# Tuning a nanobody against a Bet v I family protein

The target is a Bet v I/Major latex protein domain-containing protein from the Paniceae grasses, and the sequence used may be a single domain of it. The binding site combines largely hydrophobic helices, neighboring strands and a loop rich in proline and glycine, with a few charged residues among them.

Target sequence: MKGSKSHEVEADGVPASELWDDIYAGLGFVQLFHKLLPQVLRKVDVVRGDGGVGTVLQVTLVPPGNPAGPEMTYQEEFVKIDHENRVKETLAIEGDVLKLGFTTYVTRLEIIEKGPSSSAIRSALEYEFDDGHPEIEDAASTAPLDAAAEKIAQYLKEQKDTQAST

Starting nanobody: EVQLVESGGGVVQPGRSLRLSCAASGFTFSVFSFHWVRQAPGKGLEWIGNIDFRRDTNYNPSLKSLVTISRDDSTNTLYLQMNSLRAEDTAIYYCARFDPFGILGFLDYWGKGTLVTVSS

A model of the two together, with the target as the first chain:
């Protein structure tokens, strides 16, 4: 079976070029995630690549309040970066999503220009899984991507407001 | 609407046992992993353990001999069994859902917590 889900987060006060060029198109988000999610994100390793298509990341997470506890890892590969349309696609290549029964699991991020200082971040999932286990689809959610997008947009807006006030 | 509701907290004497429940609704319970986390007064969060969709468990090494996590997918209920309770086990106990599907694969929905007070 194939399926898809999507959600859009508004990024008022943040130009689309700033989101795309500085954060999402390459590896800019890696350093920012360490600032925004220090309680759960242990590290992001570049397994190979330089931020372009073919880049592989390994993300290492720990449960909140357990820095010495079991690590949870997943890997993803950048499979599409379209600078003209500001679209990025990543493919899950290792992790719990595949162990659950998804045979393909693609995350699509699109930066949408709404005005000169206004944008939106669209997160989409495109996936395939075994027909024998239709309940697996209920585990697919854009909510983590949306939460990250909200934190990034708020962070960038605050940085601009602080610079303008200073 | 995703909901997690903890219950079974209260005042208990040191050395006793207590079982907490977490009732889940609004989502397909069987495909998610769940964690128990606690927060003592004036302290940070402390991870207790987890149970995944395959029923495999992991525990905080400091609590491993004192706690057991289980799940009943037929009743959408998560359990935490705590034994040989001590004053330092006084805390608010939370159940939370693990999201395996994003860059931020972490606990996305939390219960409001249930208070456990260990006091003589």
């Amino acid at each position: 079976m194939k399926g898809s889900k999507s959600h859009e987060v508004e990024a008022d006060g943040v130009p689309a070029s700033e989101l795309w060029d500085d954060i999402y198109a390459g590896l800019g988000f890696v350093q920012l995630f360490h600032k925004l999610l220090p309680q759960v994100l242990r590290k992001v390793d570049v397994v190979r690549g330089d931020g372009g298509v073919g880049t592989v990341l390994q993300v290492t997470l720990v449960p909140p309040g357990n820095p010495a506890g079991p690590e949870m890892t997943y890997q993803e590969e950048f499979v599409k970066i379209d600078h003209e349309n500001r679209v990025k696609e990543t493919l899950a290549i290792e992790g719990d999503v595949l162990k659950l029964g998804f045979t393909t699991y693609v995350t699509r991020l699109e930066i949408i220009e709404k005005g000169p200082s206004s944008s939106a971040i669209r997160s989409a999932l495109e996936y395939e899984f075994d027909d024998g286990h239709p309940e697996i689809e209920d585990a697919a959610s854009t909510a983590p991507l949306d939460a990250a997008a909200e934190k990034i947009a708020q962070y960038l807006k605050e940085q601009k407001d602080t610079q303008a006030s200073t | 609407e995703v909901q997690l509701v903890e219950s079974g907290g209260g005042v208990v004497q040191p050395g006793r046992s207590l079982r907490l429940s977490c009732a889940a609704s609004g989502f397909t319970f069987s495909v998610f992993s769940f964690h128990w986390v606690r927060q003592a007064p004036g302290k940070g969060l402390e991870w207790i353990g987890n149970i995944d969709f395959r029923r495999d468990t992991n525990y905080n090494p400091s609590l491993k001999s004192l706690v057991t996590i289980s799940r009943d997918d037929s009743t959408n209920t998560l359990y935490l069994q705590m034994n040989s309770l001590r004053a330092e086990d006084t805390a608010i106990y939370y159940c939370a859902r693990f999201d395996p599907f994003g860059i931020l694969g972490f606990l996305d929905y939390w219960g409001k917590g249930t208070l456990v007070t260990v006091s003589s």

Every structure and binding effect described here is computed, not measured. Residues are numbered sequentially along each chain, without an antibody numbering scheme.

At the start, the nanobody's CDR1 loop sits by target Asp138 and Ala139, CDR2 meets target Lys99 and Leu100, and CDR3 reaches hydrophobic target residues including Phe33, Val97 and Pro144. Framework Trp47 and Trp110 rest against the proline-rich loop. Each step modifies the current lead, the best design so far, and is compared with it.

## Step 1: Asp99Asn and Phe101Gly

With Asp99Asn and Phe101Gly in CDR3, the nanobody is predicted to bind better. Asn99 sheds the negative charge but stays against target Pro144. Gly101 gives up the ring's contacts with target Val97 and Tyr105 and only grazes Pro144.

Nearby, binder Ile103 gains target Val59, and binder Leu104 trades target Ala147 for Phe33. A more flexible loop may settle differently, though neither substitution can be credited alone. This variant becomes the current lead.

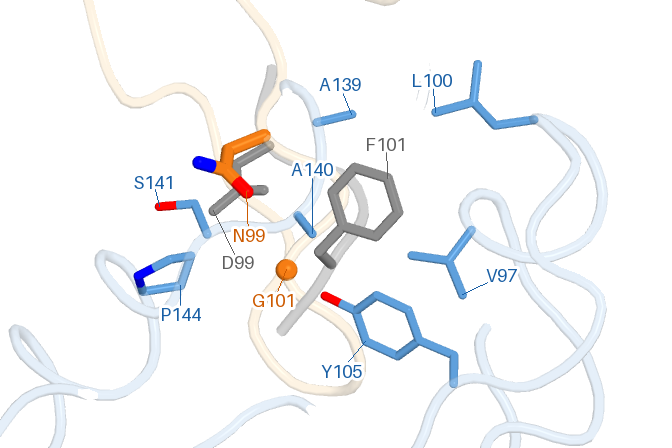
Phe101Gly and Asp99Asn near target Val97, Tyr105 and Pro144, with old side chains gray, new ones orange and target residues blue. These views use one predicted model apiece and draw its polar contacts as dashes; only those that persist from model to model count as bonds in the text.

## Step 2: Val31Lys and Phe53Tyr

Val31Lys in CDR1 and Phe53Tyr in CDR2 sharply reduce predicted binding. In the lead, Val31 lies against target Glu135 and Ala139, and Phe53 against target Lys99 and Leu100. Both substitutions add polarity to nonpolar side chains, a plausible cost, but the variant cannot be reliably placed on the target. The lead stands.

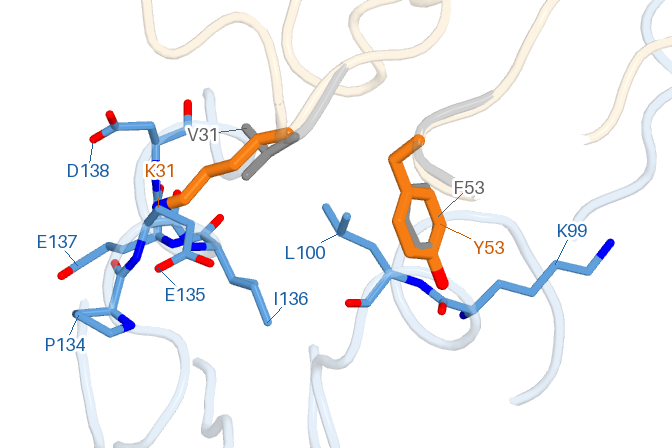
Val31Lys and Phe53Tyr overlaid on the earlier pose, near target Lys99, Leu100 and Glu135.

## Step 3: Val31Tyr and Leu104Lys

Combining Val31Tyr with Leu104Lys makes the design far less likely to bind, by the model. CDR3's Leu104 had nestled among target Phe33, Pro144, Leu145 and Ala148, an unpromising place for a charge, while tyrosine needs much more room than valine. With no dependable structure, either could be responsible, and both are dropped.

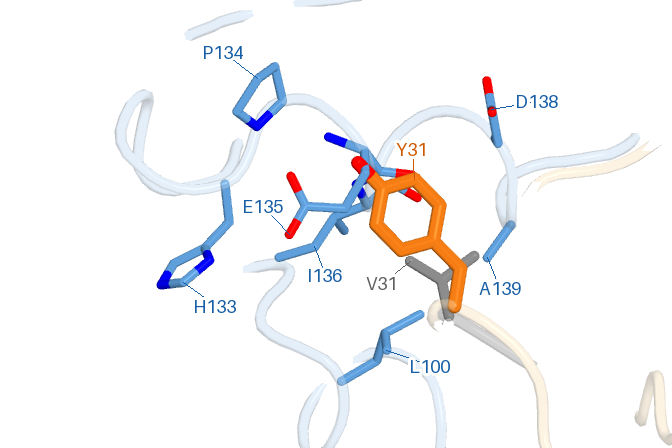
Val31Tyr overlaid on the earlier pose, near target Leu100, Glu135 and Ala139.

## Step 4: Val31Leu and Ile103Gly

Predicted affinity falls steeply with Val31Leu and Ile103Gly. Leucine lengthens the CDR1 side chain, while glycine removes the CDR3 side chain that touched target Phe29, Val59, Tyr74 and Glu76. The modelled complex is too uncertain to separate these effects, and the lead is retained.

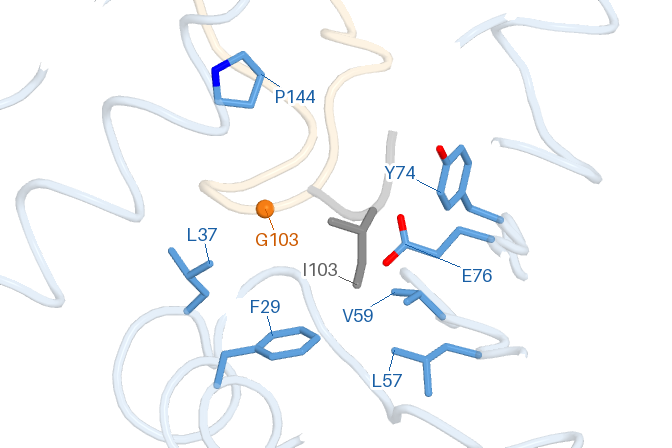
Ile103Gly overlaid on the earlier pose, near target Phe29, Val59, Tyr74 and Glu76.

## Step 5: Phe32Arg and His35Ile

The CDR1 pair Phe32Arg and His35Ile is predicted to bind much more weakly. Phe32 had covered target Ala139, whereas His35 only brushed target Pro63 and Met72. Replacing a ring with a charge beside alanine may be costly, but no trustworthy arrangement emerges to confirm it. Neither is kept.

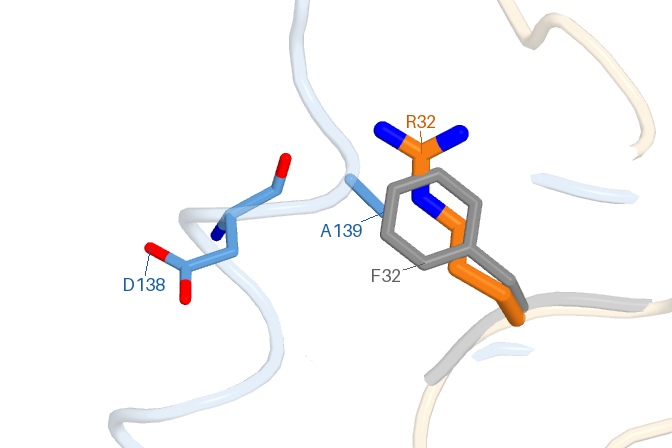
Phe32Arg overlaid on the earlier pose, beside target Asp138 and Ala139.

## Step 6: Phe32Lys and Asn99Tyr

Phe32Lys with Asn99Tyr greatly reduces predicted binding. Lysine again puts a charge where the ring met target Ala139, and tyrosine adds bulk where asparagine met target Pro144. Lost packing and crowding are both possible, since the variant's position is unresolved. The lead stays.

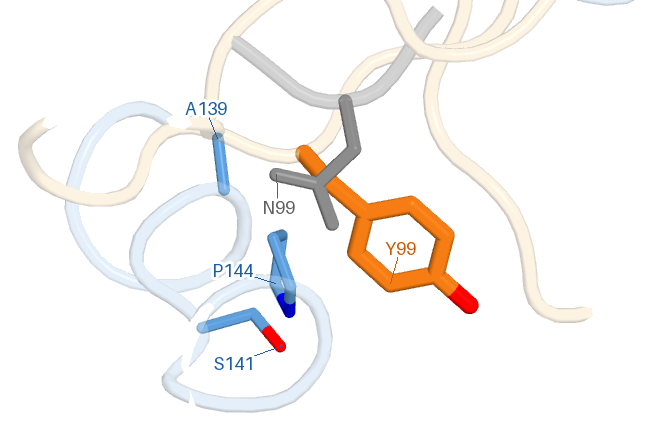
Asn99Tyr beside target Ala139, Ser141 and Pro144.

## Step 7: Gly105Glu and Phe106Arg

Gly105Glu and Phe106Arg in CDR3 leave predicted binding about the same. Gly105 had skimmed target Val40 and Leu61, and glutamate now forms a salt bridge with target Lys151. Arg106 exchanges the ring's contacts with target Val40 and Pro144 for Leu61 and a salt bridge to Asp96.

Other contacts shift too: binder Leu104, for example, gains target Leu37 and loses Pro144. The salt bridges may only repay the cost of lost packing and of pulling charges from water. The pair is not adopted.

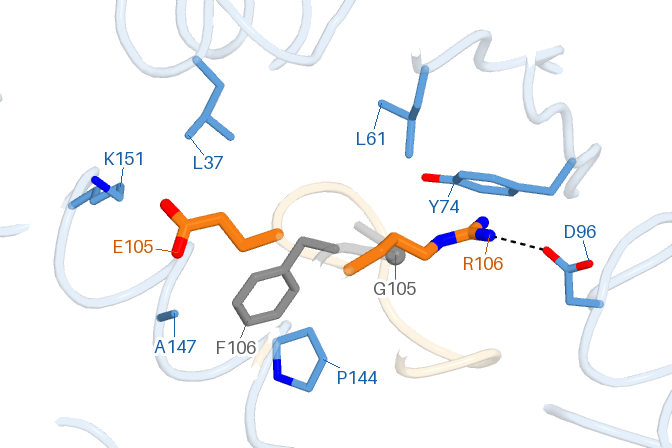
Phe106Arg and Gly105Glu among target Leu61, Asp96 and Lys151.

## Step 8: Val31Ser and Pro100Ser

With Val31Ser and Pro100Ser, the nanobody is predicted to bind far worse. Val31's nonpolar surface is reduced, and CDR3 loses a proline that touched target Val97 and probably stiffened the loop. No reliable binding geometry remains to show which matters more, so the lead continues without them.

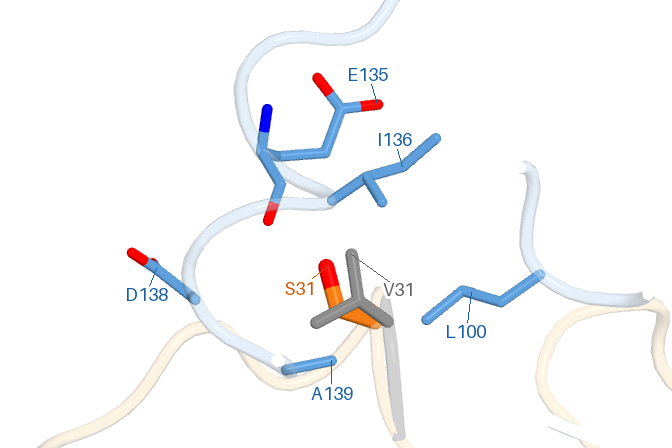
Val31Ser overlaid on the earlier pose, near target Leu100, Glu135 and Ala139.

## Step 9: Val31Lys

Val31Lys alone causes a large drop in predicted affinity and is rejected. Target Glu135 might look like a partner for lysine, yet the model finds no convincing complex. Every Val31 replacement so far is consistent with a spot that prefers a compact hydrophobic group, although only lysine is isolated.

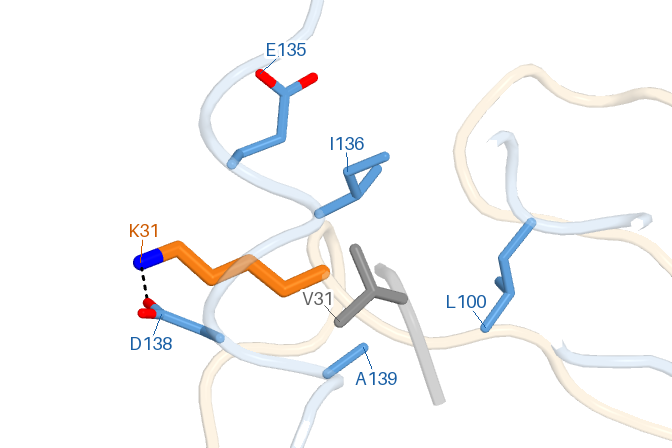
Val31Lys near target Glu135, Asp138 and Ala139.

## Step 10: Val31Tyr and Leu104Ile

Val31Tyr plus Leu104Ile is much less likely to bind, by the model. Isoleucine preserves the hydrophobic character of position 104, so suspicion falls on the bulky tyrosine near target Glu135 and Ala139. That remains an inference, as the variant has no well-defined placement. The lead holds.

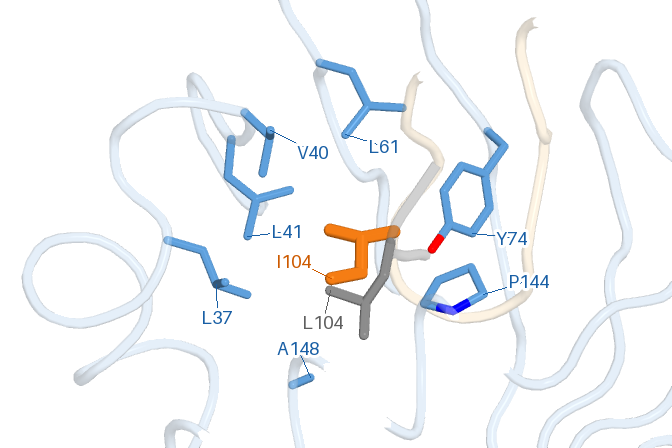
Leu104Ile among target Leu37, Leu41, Pro144 and Ala148.

## Step 11: Tyr59Arg

Predicted binding is essentially unchanged by Tyr59Arg. Neither side chain at this CDR2 position makes lasting contact with the target, which probably explains the indifference. Tyrosine stays.

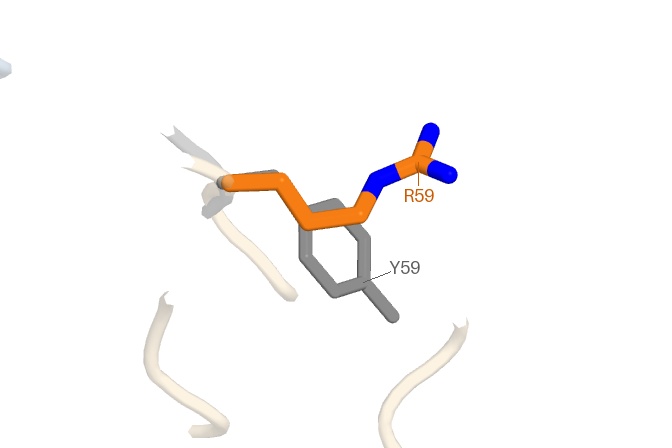
Tyr59Arg, with no target residue close enough to be drawn.

## Step 12: Ile103Gly and Leu104Ile

Together, Ile103Gly and Leu104Ile improve predicted binding. Position 103 gives up its packing against target Phe29, Val59, Tyr74 and Glu76, and now just brushes Leu61 and Tyr74. Position 104 moves from target Phe33, Pro144, Leu145 and Ala148 to Leu37.

These sparser contacts do not explain the gain. Still, the pair becomes the current lead, which points toward the Val31 substitutions as the trouble in steps 4 and 10.

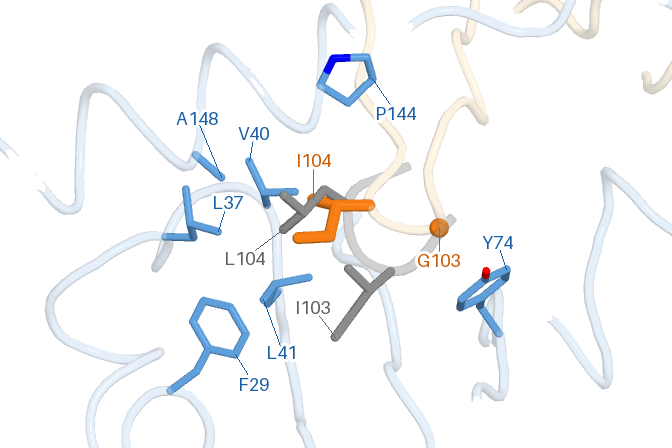
Leu104Ile and Ile103Gly near target Phe29, Leu37, Tyr74 and Pro144.

## Step 13: Phe98Asn

Phe98Asn, at the base of CDR3, is predicted to bind more tightly. The ring had pressed against target Leu61, while asparagine only lightly meets target Met72.

Elsewhere, binder Thr28 gains a backbone hydrogen bond to target Asp138, and binder Leu45 and Pro100 reach target Pro64 and Asp96, respectively. Binder His35 loses target Met72, and binder Phe106 loses target Pro144. Removing the ring may let the whole nanobody seat better. Asn98 joins the lead.

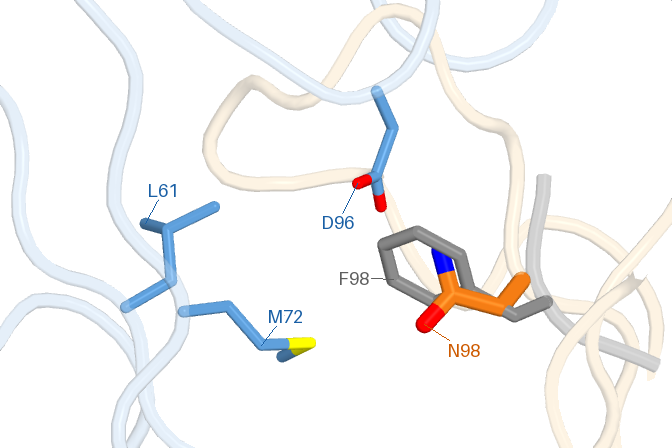
Phe98Asn near target Leu61, Met72 and Asp96.

## Step 14: Arg54Glu

Arg54Glu in CDR2 makes little difference to predicted affinity. Arginine lay against target Lys99 and hydrogen-bonded to its backbone, whereas glutamate finds no stable partner. Relief from neighboring positive charges may offset the lost contacts. The lead keeps arginine.

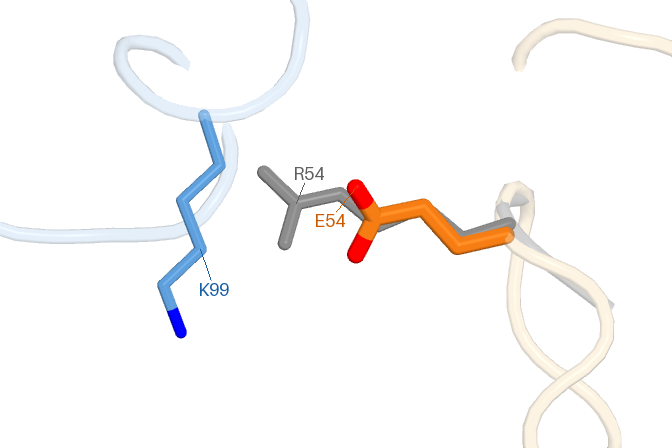
Arg54Glu beside target Lys99.

## Step 15: Gly103Leu

Gly103Leu is predicted to bind more weakly. In the current lead, Gly103 makes a backbone hydrogen bond to target Tyr74. Leucine loses it while reaching target Phe33 and Leu37.

Binder Phe106 also separates from target Val62 and Pro63, and binder Leu45 from target Pro64. The added side chain seems to disturb more than it contributes, so glycine remains.

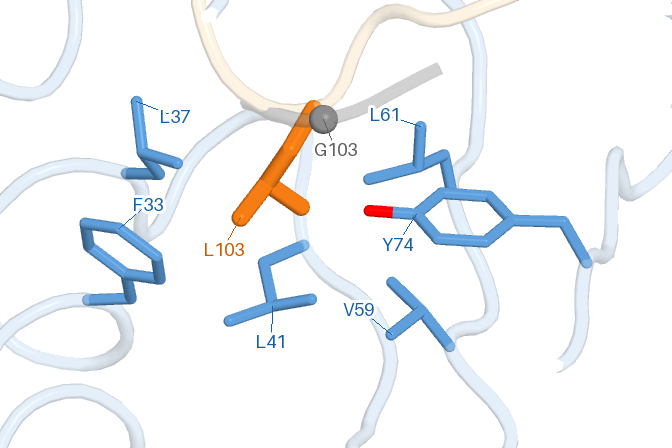
Gly103Leu among target Phe33, Leu37 and Tyr74.

## Step 16: Pro100Ile and Gly103Ile

Pro100Ile and Gly103Ile strongly decrease predicted affinity. Ile100 retains proline's contacts with target Asp96, Val97 and Ala139. Ile103 loses the hydrogen bond to target Tyr74 and touches target Phe33, which binder Ile104 relinquishes.

This echoes the previous step, and losing proline's rigidity may add to the penalty, though the two effects are not separated. Both substitutions are discarded.

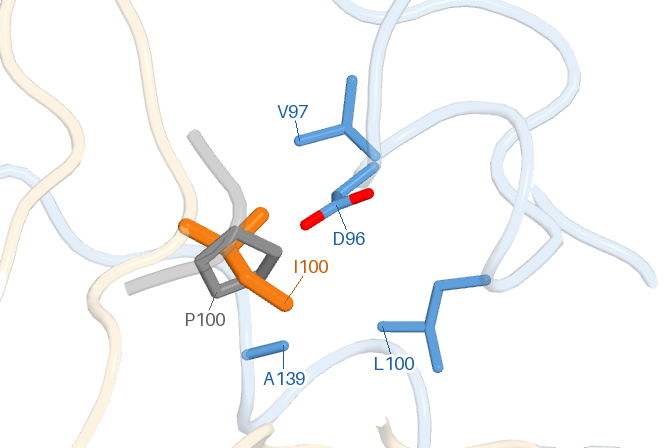
Pro100Ile near target Asp96, Val97 and Ala139.

## Step 17: Phe106Thr

Predicted binding is reduced by Phe106Thr. The ring spanned target Val40, Leu61, Val62, Pro63 and Met72, but threonine merely grazes Leu61 and Pro144. Binder Leu45 also loses target Pro64. Threonine appears too short to cover this nonpolar surface, and phenylalanine is retained.

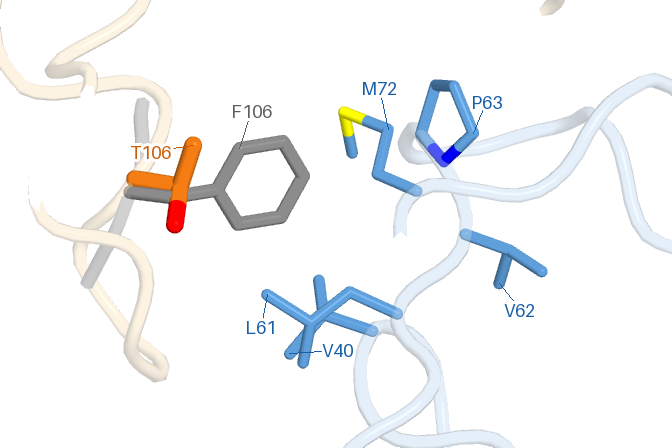
Phe106Thr beside target Val40, Leu61, Pro63 and Met72.

## Step 18: Gly105Phe

Gly105Phe increases predicted affinity. Glycine scarcely reached target Pro144, while the new ring lies among target Phe33, Leu37, Pro144, Ala147 and Ala148, probably filling hydrophobic space between the helices.

Binder Ile104 trades target Ala148 for Leu41, and framework Pro61 gains target Gly69. The substitution is carried forward.

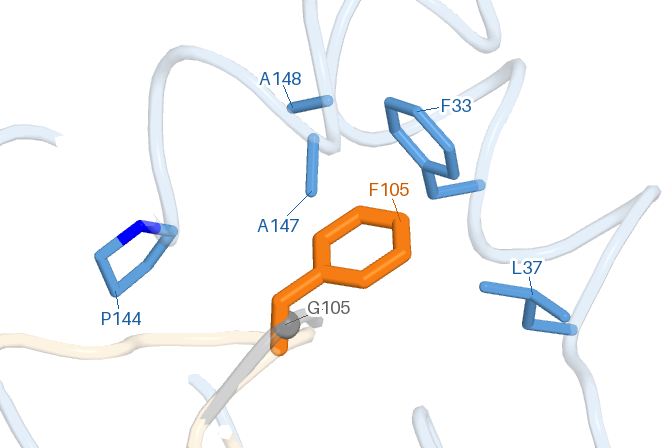
Gly105Phe among target Phe33, Leu37, Pro144, Ala147 and Ala148.

## The resulting design

The best design of the series carries Phe98Asn, Asp99Asn, Phe101Gly, Ile103Gly, Leu104Ile and Gly105Phe, all in CDR3. It is predicted to bind far better than the starting nanobody, and its interface is modelled with confidence.

Final nanobody: EVQLVESGGGVVQPGRSLRLSCAASGFTFSVFSFHWVRQAPGKGLEWIGNIDFRRDTNYNPSLKSLVTISRDDSTNTLYLQMNSLRAEDTAIYYCARNNPGGGIFFLDYWGKGTLVTVSS

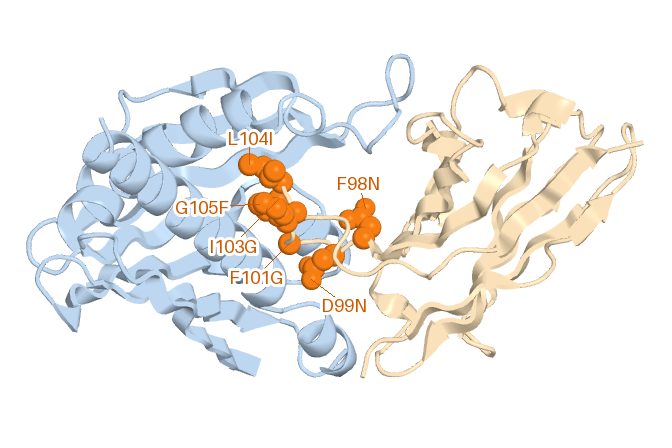
The final complex, with the target pale blue, the binder pale orange and side chains that differ from the start as orange spheres.

## What this target wants from a binder

The predictions favor a hydrophobic stretch at binder positions 104 to 106. Ile104 meets target Phe33 and Leu41, Phe105 fits between the helices, and Phe106 covers target Leu61, Pro63 and Met72. Threonine at 106 weakens predicted binding, and a charged pair at 105 and 106 brings no net gain despite its salt bridges.

Earlier in CDR3, the model prefers less bulk: asparagine at 98 and glycine at 103, plus Asn99 and Gly101, which are supported only as a pair. Between those two, Pro100 rests on target Asp96, Val97 and Ala139.

Around this core, the favored designs keep compact Val31 and aromatic Phe32 and Phe53, although the aromatics are only ever changed alongside other residues. Binder Thr28 hydrogen-bonds to target Asp138, and framework Trp47 and Trp110 hold the proline-rich loop, all three untested by substitution. Binder positions 54 and 59 tolerate the charge changes tried.

The clearest things to avoid, by these predictions, are lysine at binder position 31, a bulky side chain in place of Gly103, and a small polar one in place of Phe106.